Interviewer: The target is WD repeat-containing and planar cell polarity effector protein fritz homolog.

Target sequence: ALSGGQLGPGELLQQRLRCGQVDQALGILGAMEWSTMGTECYRALTSVTDYLLRLELDQTREAQLEAALGVFYVPPRPLSDSVVLEYRGPISKYARRFFHHLLRHQRFEKAFLLAVDIGARDLFMV

Starting antibody Fv, numbered sequentially along each chain (H: heavy, L: light; unprefixed residues are the target's): VH: EVQLQQSGAELVKPGSSVKISCKTSGDTFTDYTRNWVKQSHGKSLEWIGNIYTGFRFTRYNQKFKGKATLTVDKSSSTAYIQLNSLTSEDSAVYYCARAERVFSAISYSALNYWGQGTTLTVSS VL: DIVMTQSPASLSASVGDTVTITCRASEFILWALTWYQQKQGGSPQLLVYATYNLADAVPSRFSGSGSGTQFSLKINRLQPEDFGTYYCQHYYSSPAAFGGGTKLEIK

Computed backbone of the complex, before any changes:
Amino acid sequence: ALSGGQLGPGELLQQRLRCGQVDQALGILGAMEWSTMGTECYRALTSVTDYLLRLELDQTREAQLEAALGVFYVPPRPLSDSVVLEYRGPISKYARRFFHHLLRHQRFEKAFLLAVDIGARDLFMV
Amino acid sequence: EVQLQQSGAELVKPGSSVKISCKTSGDTFTDYTRNWVKQSHGKSLEWIGNIYTGFRFTRYNQKFKGKATLTVDKSSSTAYIQLNSLTSEDSAVYYCARAERVFSAISYSALNYWGQGTTLTVSS
Amino acid sequence: DIVMTQSPASLSASVGDTVTITCRASEFILWALTWYQQKQGGSPQLLVYATYNLADAVPSRFSGSGSGTQFSLKINRLQPEDFGTYYCQHYYSSPAAFGGGTKLEIK
Repeated sequence: ALSGGQLGPGELLQQRLRCGQVDQALGILGAMEWSTMGTECYRALTSVTDYLLRLELDQTREAQLEAALGVFYVPPRPLSDSVVLEYRGPISKYARRFFHHLLRHQRFEKAFLLAVDIGARDLFMV
Repeated sequence: EVQLQQSGAELVKPGSSVKISCKTSGDTFTDYTRNWVKQSHGKSLEWIGNIYTGFRFTRYNQKFKGKATLTVDKSSSTAYIQLNSLTSEDSAVYYCARAERVFSAISYSALNYWGQGTTLTVSS
Repeated sequence: DIVMTQSPASLSASVGDTVTITCRASEFILWALTWYQQKQGGSPQLLVYATYNLADAVPSRFSGSGSGTQFSLKINRLQPEDFGTYYCQHYYSSPAAFGGGTKLEIK
């Protein structure tokens, strides 16, 4: 919609991401409220994470991936138990993709620390 | 309560080495990073590096690579910083600090517990 | 490396005043910004973490704000125990870095 409509934070985030403005997309993601917009927050987090995981890893993208997942794992404000229970499983799949991305780029120390934080002890055994 | 107790003040000659200790009580030593911070006279704080005590993984500020070596002794719950080839520019107060639990890919989180500091004076 | 620029370098204020200290990151750091207070003769103490969150036992007259690259610490109704030096720090990426500090002195 033109003058009569407003973009929600999820739509705005997708616009920033389409323009390659990852830092701005992360800023929007960090400001989104999980208790009222859980589904939108999840979609936003996975959109940013998936976008970055499709690119070659470098220092900037590593930090951005850490920040994106950190919105859930080390949020600026605590998430309710119900939000954590609902989204921990699905989000861990993206954290595991990041783990393997780190291994592919020989970032072994960071990969092991990530596995500890997401509770994926099985990653230590492989 | 978590407490970090550092070794006492050091007066040393240029060119020598020193090892500062930081003993921790009140937490599970292996679950956290131990961070070292330098505070030069009249200057801001500088992060030197940290060590994740569970796997002994270290990370250094590039400025301090070759100058500082971080180690831990799990049996005594003690972290150490060794400073080599000392010059007058190394004279400072050195703090150990523990970070809050963090997402491991971001291993430099807020430092919520600090030791009392160790004054190092390098003079000829 | 991300550089933190803190202002002002020093500030004189009276008990009861409201003051604001600012911190600018040279690059995006999301909310990964911490404030510390260091009183004369003491170690730094955590004051605010993740931009907004007061550490345990920190009075509500302290508040943090900002995002991205621009951050502020506000202290309302200054008390005698608030005088000292304040530092910001980012922990977004390696190396973590501190601002230059703001010395808050009694007028």

Designer: All structures and binding changes here are computational predictions, not measurements.

Interviewer: Does H:p.Ile106Ala, in CDR-H3, undermine what the starting design does well?

Designer: No, it is predicted to keep pace. Isoleucine only grazes Glu66, and alanine makes no lasting contact, so little seems to be lost. The starting design remains the incumbent.

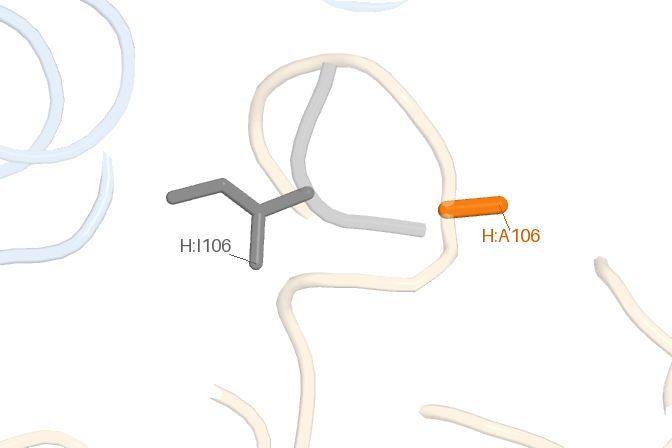
H:p.Ile106Ala, with the old binder overlaid on the new pose, old side chain gray, new orange, and no target residue (otherwise blue) near enough to draw. Dashes in these pictures mark polar contacts in a single prediction; only those that persist from model to model count as bonds in the text.

Interviewer: Say what L:p.Asn53Phe, in CDR-L2, does to the interaction.

Designer: It loosens the modelled interaction greatly. Asparagine hydrogen-bonds to the backbone of Pro76, which a phenyl ring cannot do. The mutant has no reliable pose, so that explanation is tentative.

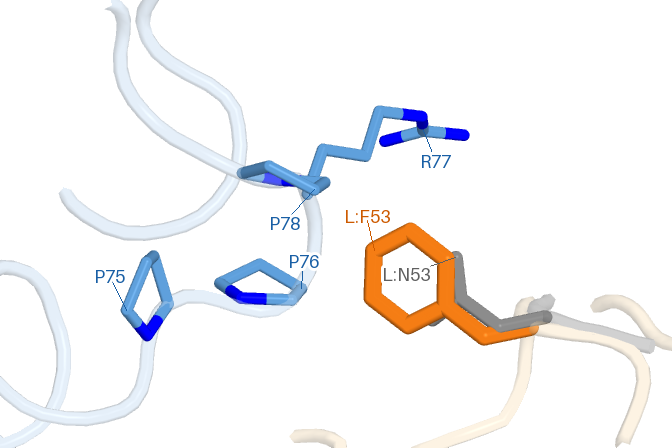
L:p.Asn53Phe overlaid on the earlier pose, beside Pro75, Pro76, Arg77 and Pro78.

Interviewer: Does H:p.Val102Ala bind more tightly or more loosely than the incumbent?

Designer: Neither; it is predicted to bind about as well. Both side chains just brush Val74 and Asp117, suggesting this CDR-H3 position bears little load.

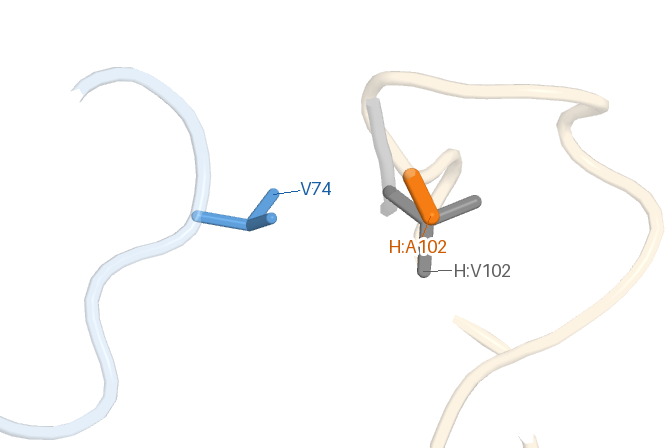
H:p.Val102Ala beside Val74.

Interviewer: What does L:p.Asn53Asp do to binding?

Designer: It sharply weakens predicted binding, again leaving the pose uncertain. Aspartate is asparagine's size but cannot donate a hydrogen bond to the Pro76 carbonyl. Both replacements lack a donor, which may be the common cause.

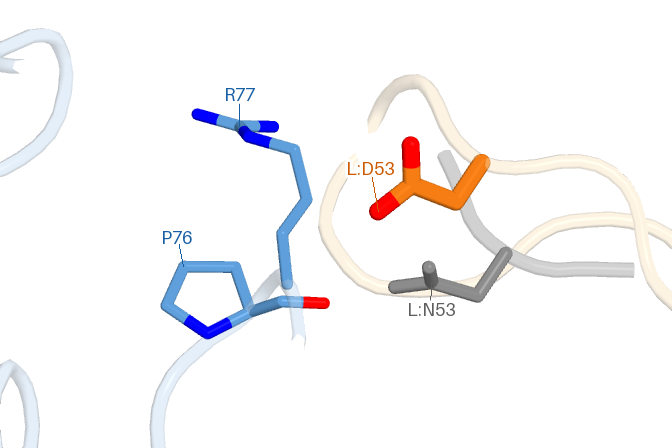
L:p.Asn53Asp beside Pro76 and Arg77.

Interviewer: Does L:p.Tyr92His, in CDR-L3, push affinity up or down?

Designer: Down, by prediction. Tyrosine rests against Ala67 on a target helix, whereas histidine only skims Ala63. The smaller, more polar ring probably covers that surface less well.

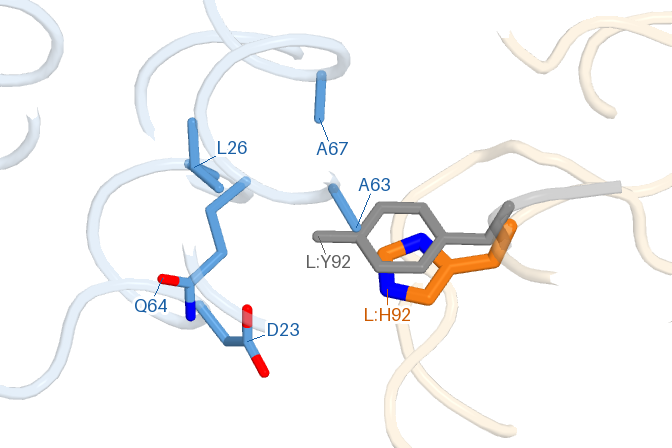
L:p.Tyr92His near Ala63, Gln64 and Ala67.

Interviewer: Does L:p.Ala32Tyr, in CDR-L1, bind less well than the incumbent?

Designer: No, it is predicted to bind better, and becomes the incumbent. Alanine has no stable contact, while tyrosine reaches Ala67. Such a small target residue plausibly leaves room for a ring to lie against the helix.

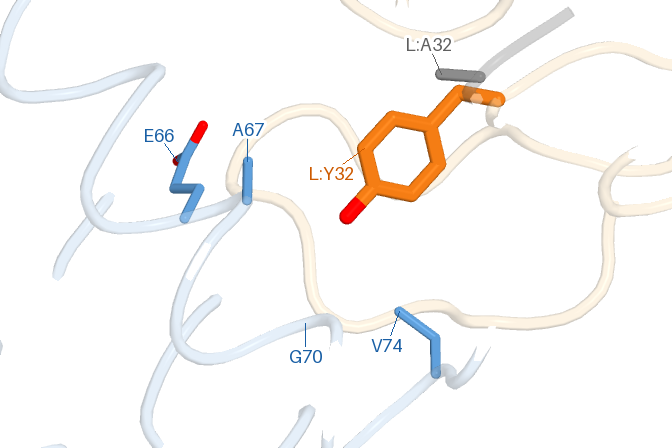
L:p.Ala32Tyr near Glu66, Ala67, Gly70 and Val74.

Interviewer: Does L:p.Tyr92Val undermine the new incumbent?

Designer: Yes, severely, in the prediction. L:Tyr92 now sits against Ala63, and valine appears too short to keep hold of the target. L:Tyr32 gains a hydrogen bond to the Ala67 backbone, but that doesn't compensate.

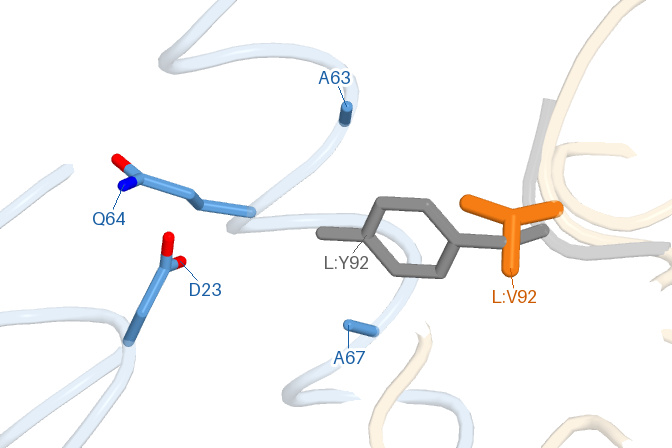
L:p.Tyr92Val near Ala63, Gln64 and Ala67.

Interviewer: What happens to the interaction with L:p.Trp31His, in CDR-L1?

Designer: Nothing notable; the modelled interaction holds and the incumbent stays. Tryptophan spans Gly30, Val71 and Pro76, while histidine keeps only Pro76, and H:Arg101 loses its salt bridge with Asp117. New contacts may offset this: H:Phe103 meets Asp117, L:Phe28 meets Leu26, and L:Tyr32 bonds to the Ala67 backbone.

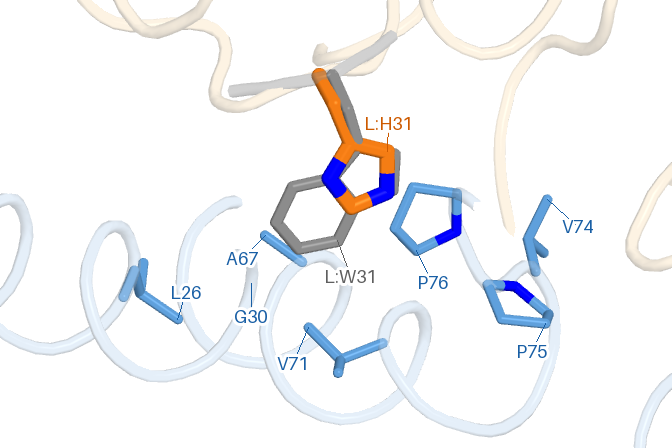
L:p.Trp31His near Gly30, Val71 and Pro76.

Interviewer: Does pairing H:p.Tyr52Arg with H:p.Phe57Arg, in CDR-H2, make binding tighter or looser?

Designer: Looser, as modelled. H:Arg52 keeps tyrosine's contact with Leu113. H:Arg57 forms a salt bridge with Glu109 but gives up phenylalanine's contacts with Phe112 and Leu113, while H:Phe55 shifts from Val116 to Leu113. This greasy patch probably prefers rings to charges, though neither mutation can be blamed alone.

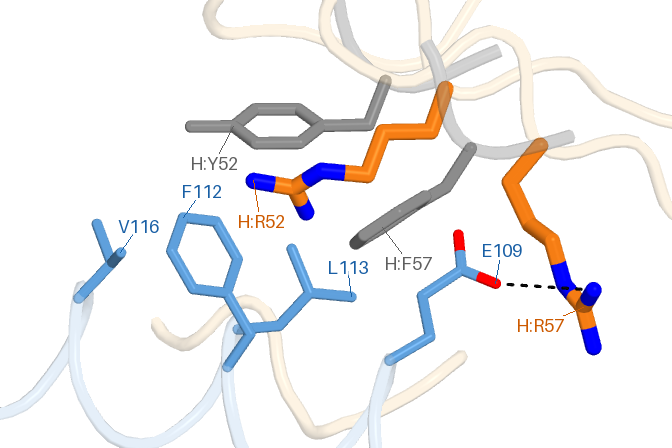
H:p.Tyr52Arg and H:p.Phe57Arg near Glu109, Phe112, Leu113 and Val116.

Interviewer: How does L:p.Leu30Phe, in CDR-L1, affect binding?

Designer: It weakens predicted binding considerably. Leucine nestles against Leu26, and a rigid, larger ring may not fit there. With no dependable pose for the mutant, contacts cannot confirm that.

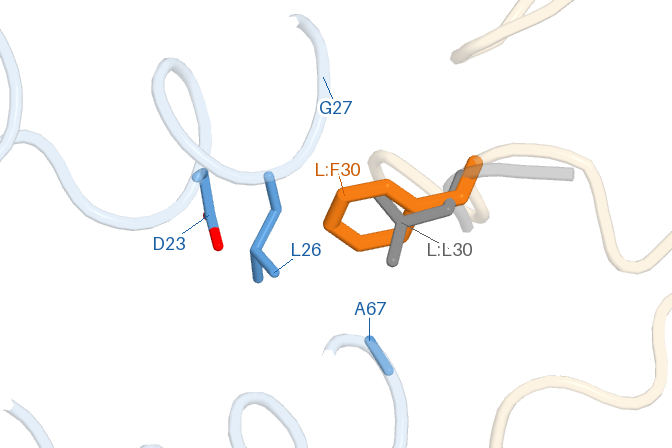
L:p.Leu30Phe near Asp23, Leu26, Gly27 and Ala67.

Interviewer: Which way do H:p.Arg59Met, in CDR-H2, and H:p.Phe103Met, in CDR-H3, together move affinity?

Designer: Predicted affinity goes down. H:Arg59 gives up only a glancing touch on Leu113. H:Phe103 lies among Glu66, Leu69, Gly70, Tyr73, Val74 and Leu114, whereas methionine there meets just Asp117. The H:Arg101 salt bridge goes too. I suspect the missing ring, but the pair doesn't isolate it.

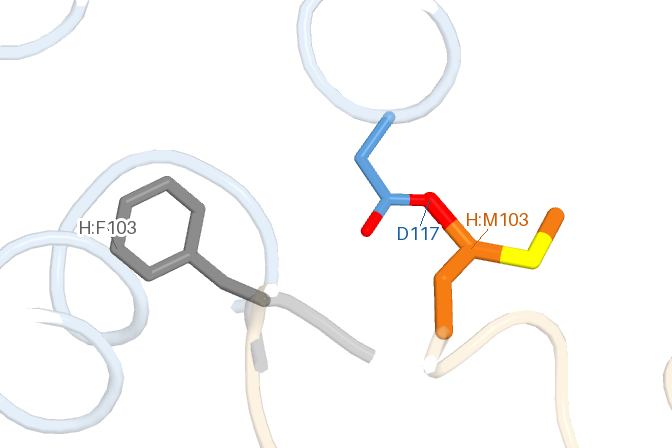
H:p.Phe103Met beside Asp117, with the old binder overlaid on the new pose.

Interviewer: Does H:p.Phe103Gln alone bind less well than the incumbent?

Designer: Yes, less well, by prediction. Glutamine holds none of the ring's contacts, H:Val102 leaves Val74, and the H:Arg101 salt bridge again disappears. Given the methionine mutant too, this largely hydrophobic site seems to favor a broad ring over a flexible chain.

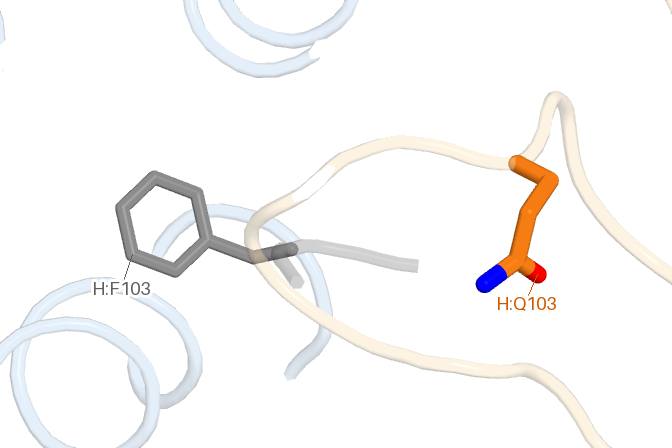
H:p.Phe103Gln, with the old binder overlaid on the new pose and no target residue near enough to draw.

Interviewer: Does L:p.Tyr92Ile undercut the incumbent's hold?

Designer: Yes, the predicted loss is large. Like valine, isoleucine loses Ala63 and finds no steady replacement, although L:Ala50 picks up Pro76. Hydrophobicity alone seems insufficient without tyrosine's reach and flat face.

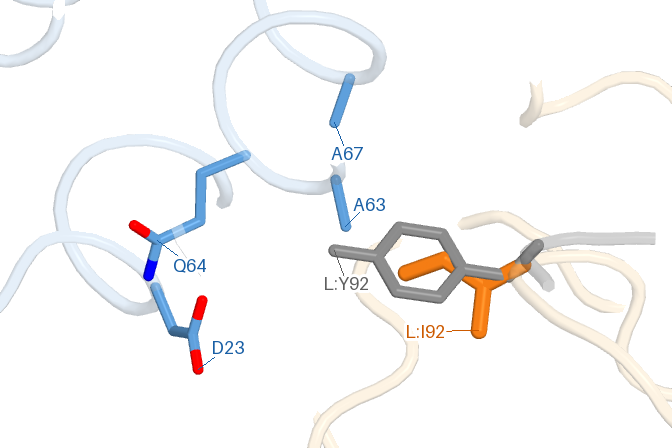
L:p.Tyr92Ile near Ala63, Gln64 and Ala67.

Interviewer: Say what L:p.Trp31Tyr does to the interaction.

Designer: It tightens the modelled interaction, giving a new incumbent. Tyrosine keeps Gly30, Val71 and Pro76, adds Pro75, and hydrogen-bonds to the backbones of Gly70 and Val74. Its hydroxyl probably reaches polar atoms, where the helix becomes a loop, that tryptophan and histidine miss. Elsewhere, L:Phe28 gains Leu26 and H:Phe55 loses Phe112.

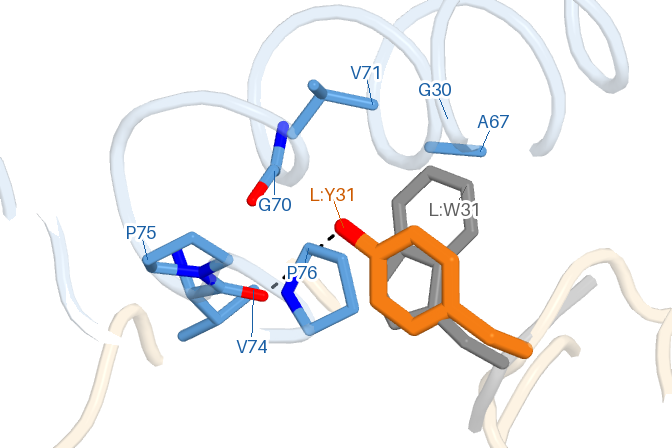
L:p.Trp31Tyr near Gly30, Gly70, Val71, Val74, Pro75 and Pro76.

Interviewer: Is binding tighter or looser with H:p.Phe57Arg plus L:p.Ser94Pro, in CDR-L3?

Designer: It is predicted to be looser. Arginine keeps only Glu109, this time without a salt bridge, and H:Tyr52 loses Leu113, though H:Phe55 regains Phe112. Proline drops serine's faint contact with Gln59. Both mutants carrying H:Arg57 shed hydrophobic contacts, which is suggestive, but each has a second mutation.

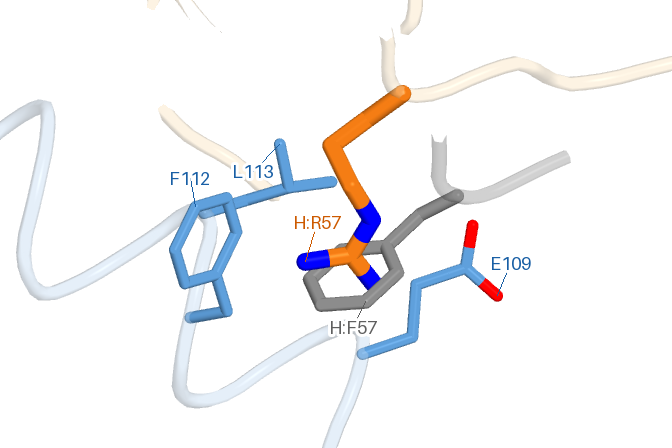
H:p.Phe57Arg near Glu109, Phe112 and Leu113.

Interviewer: What do H:p.Thr58Phe, in CDR-H2, and L:p.Tyr92Asn do to binding?

Designer: Together they weaken predicted binding greatly. H:Phe58 merely grazes Glu109, as threonine does. Asparagine trades tyrosine's close fit on Ala63 and Ala67 for light touches on Glu66 and Ala67, and gains elsewhere don't make up for it. Earlier mutants point toward the lost tyrosine, though H:Phe58 may contribute.

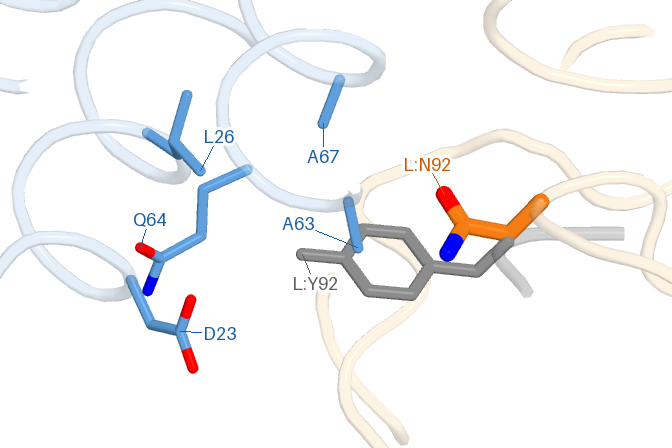
L:p.Tyr92Asn near Ala63, Gln64 and Ala67.

Interviewer: Do H:p.Ala105Leu, in CDR-H3, and L:p.Ser94Asp push affinity up or down?

Designer: Up, in the prediction, and both are kept. Alanine only brushes Glu66, Lys110 and Asp117, whereas leucine settles against Leu114, a natural hydrophobic match. L:Asp94 turns a faint contact with Gln59 into a hydrogen bond, but through its backbone, so its charge may not matter. L:Leu30 loses Leu26. The credit cannot be divided between the mutations.

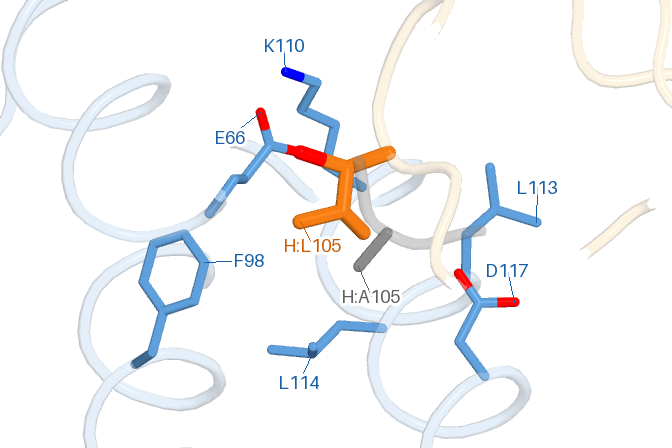
H:p.Ala105Leu near Glu66, Lys110, Leu113, Leu114 and Asp117.

Interviewer: Which design comes out best overall?

Designer: That last mutant, carrying L:p.Ala32Tyr, L:p.Trp31Tyr, H:p.Ala105Leu and L:p.Ser94Asp. It is predicted to bind far better than the start, with a confidently modelled interface.

Its sequence: VH: EVQLQQSGAELVKPGSSVKISCKTSGDTFTDYTRNWVKQSHGKSLEWIGNIYTGFRFTRYNQKFKGKATLTVDKSSSTAYIQLNSLTSEDSAVYYCARAERVFSLISYSALNYWGQGTTLTVSS VL: DIVMTQSPASLSASVGDTVTITCRASEFILYYLTWYQQKQGGSPQLLVYATYNLADAVPSRFSGSGSGTQFSLKINRLQPEDFGTYYCQHYYSDPAAFGGGTKLEIK

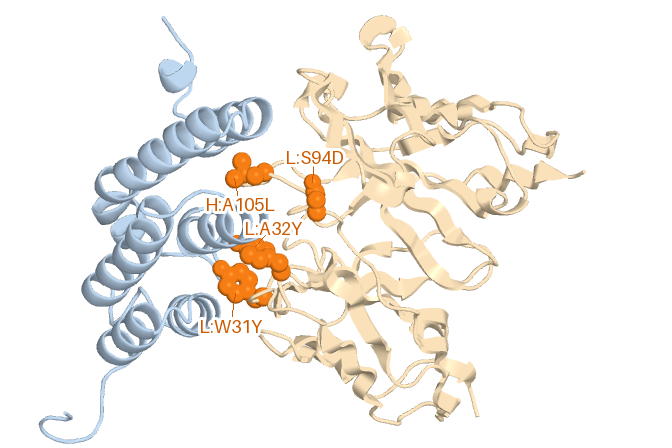
The final complex, target pale blue and binder pale orange, with side chains that differ from the start as orange spheres.

Interviewer: What does this target want from a binder?

Designer: The predictions favor aromatic rings against its helices: L:Tyr32 and L:Tyr92 over Ala67, with the latter also on Ala63, and L:Tyr31 between Gly30 and Pro76. H:Phe103 belongs by Val74, although its wider contacts, like the L:Tyr31 hydrogen bonds, don't persist in the final model. The patch of Phe112, Leu113 and Val116 appears to suit H:Tyr52, H:Phe55 and H:Phe57, with H:Leu105 on nearby Leu114.

Polar contacts favored in the models involve backbone atoms: L:Asn53 to the Pro76 backbone, and the backbones of H:Ser104 and L:Asp94 to Asp117 and Gln59. H:Val102 and H:Ile106 each tolerate alanine in the starting design.

The predictions argue against shrinking L:Tyr92, removing the donor at L:Asn53, putting phenylalanine in place of L:Leu30, replacing the H:Phe103 ring with a flexible chain and, less certainly, trading CDR-H2 rings for arginine.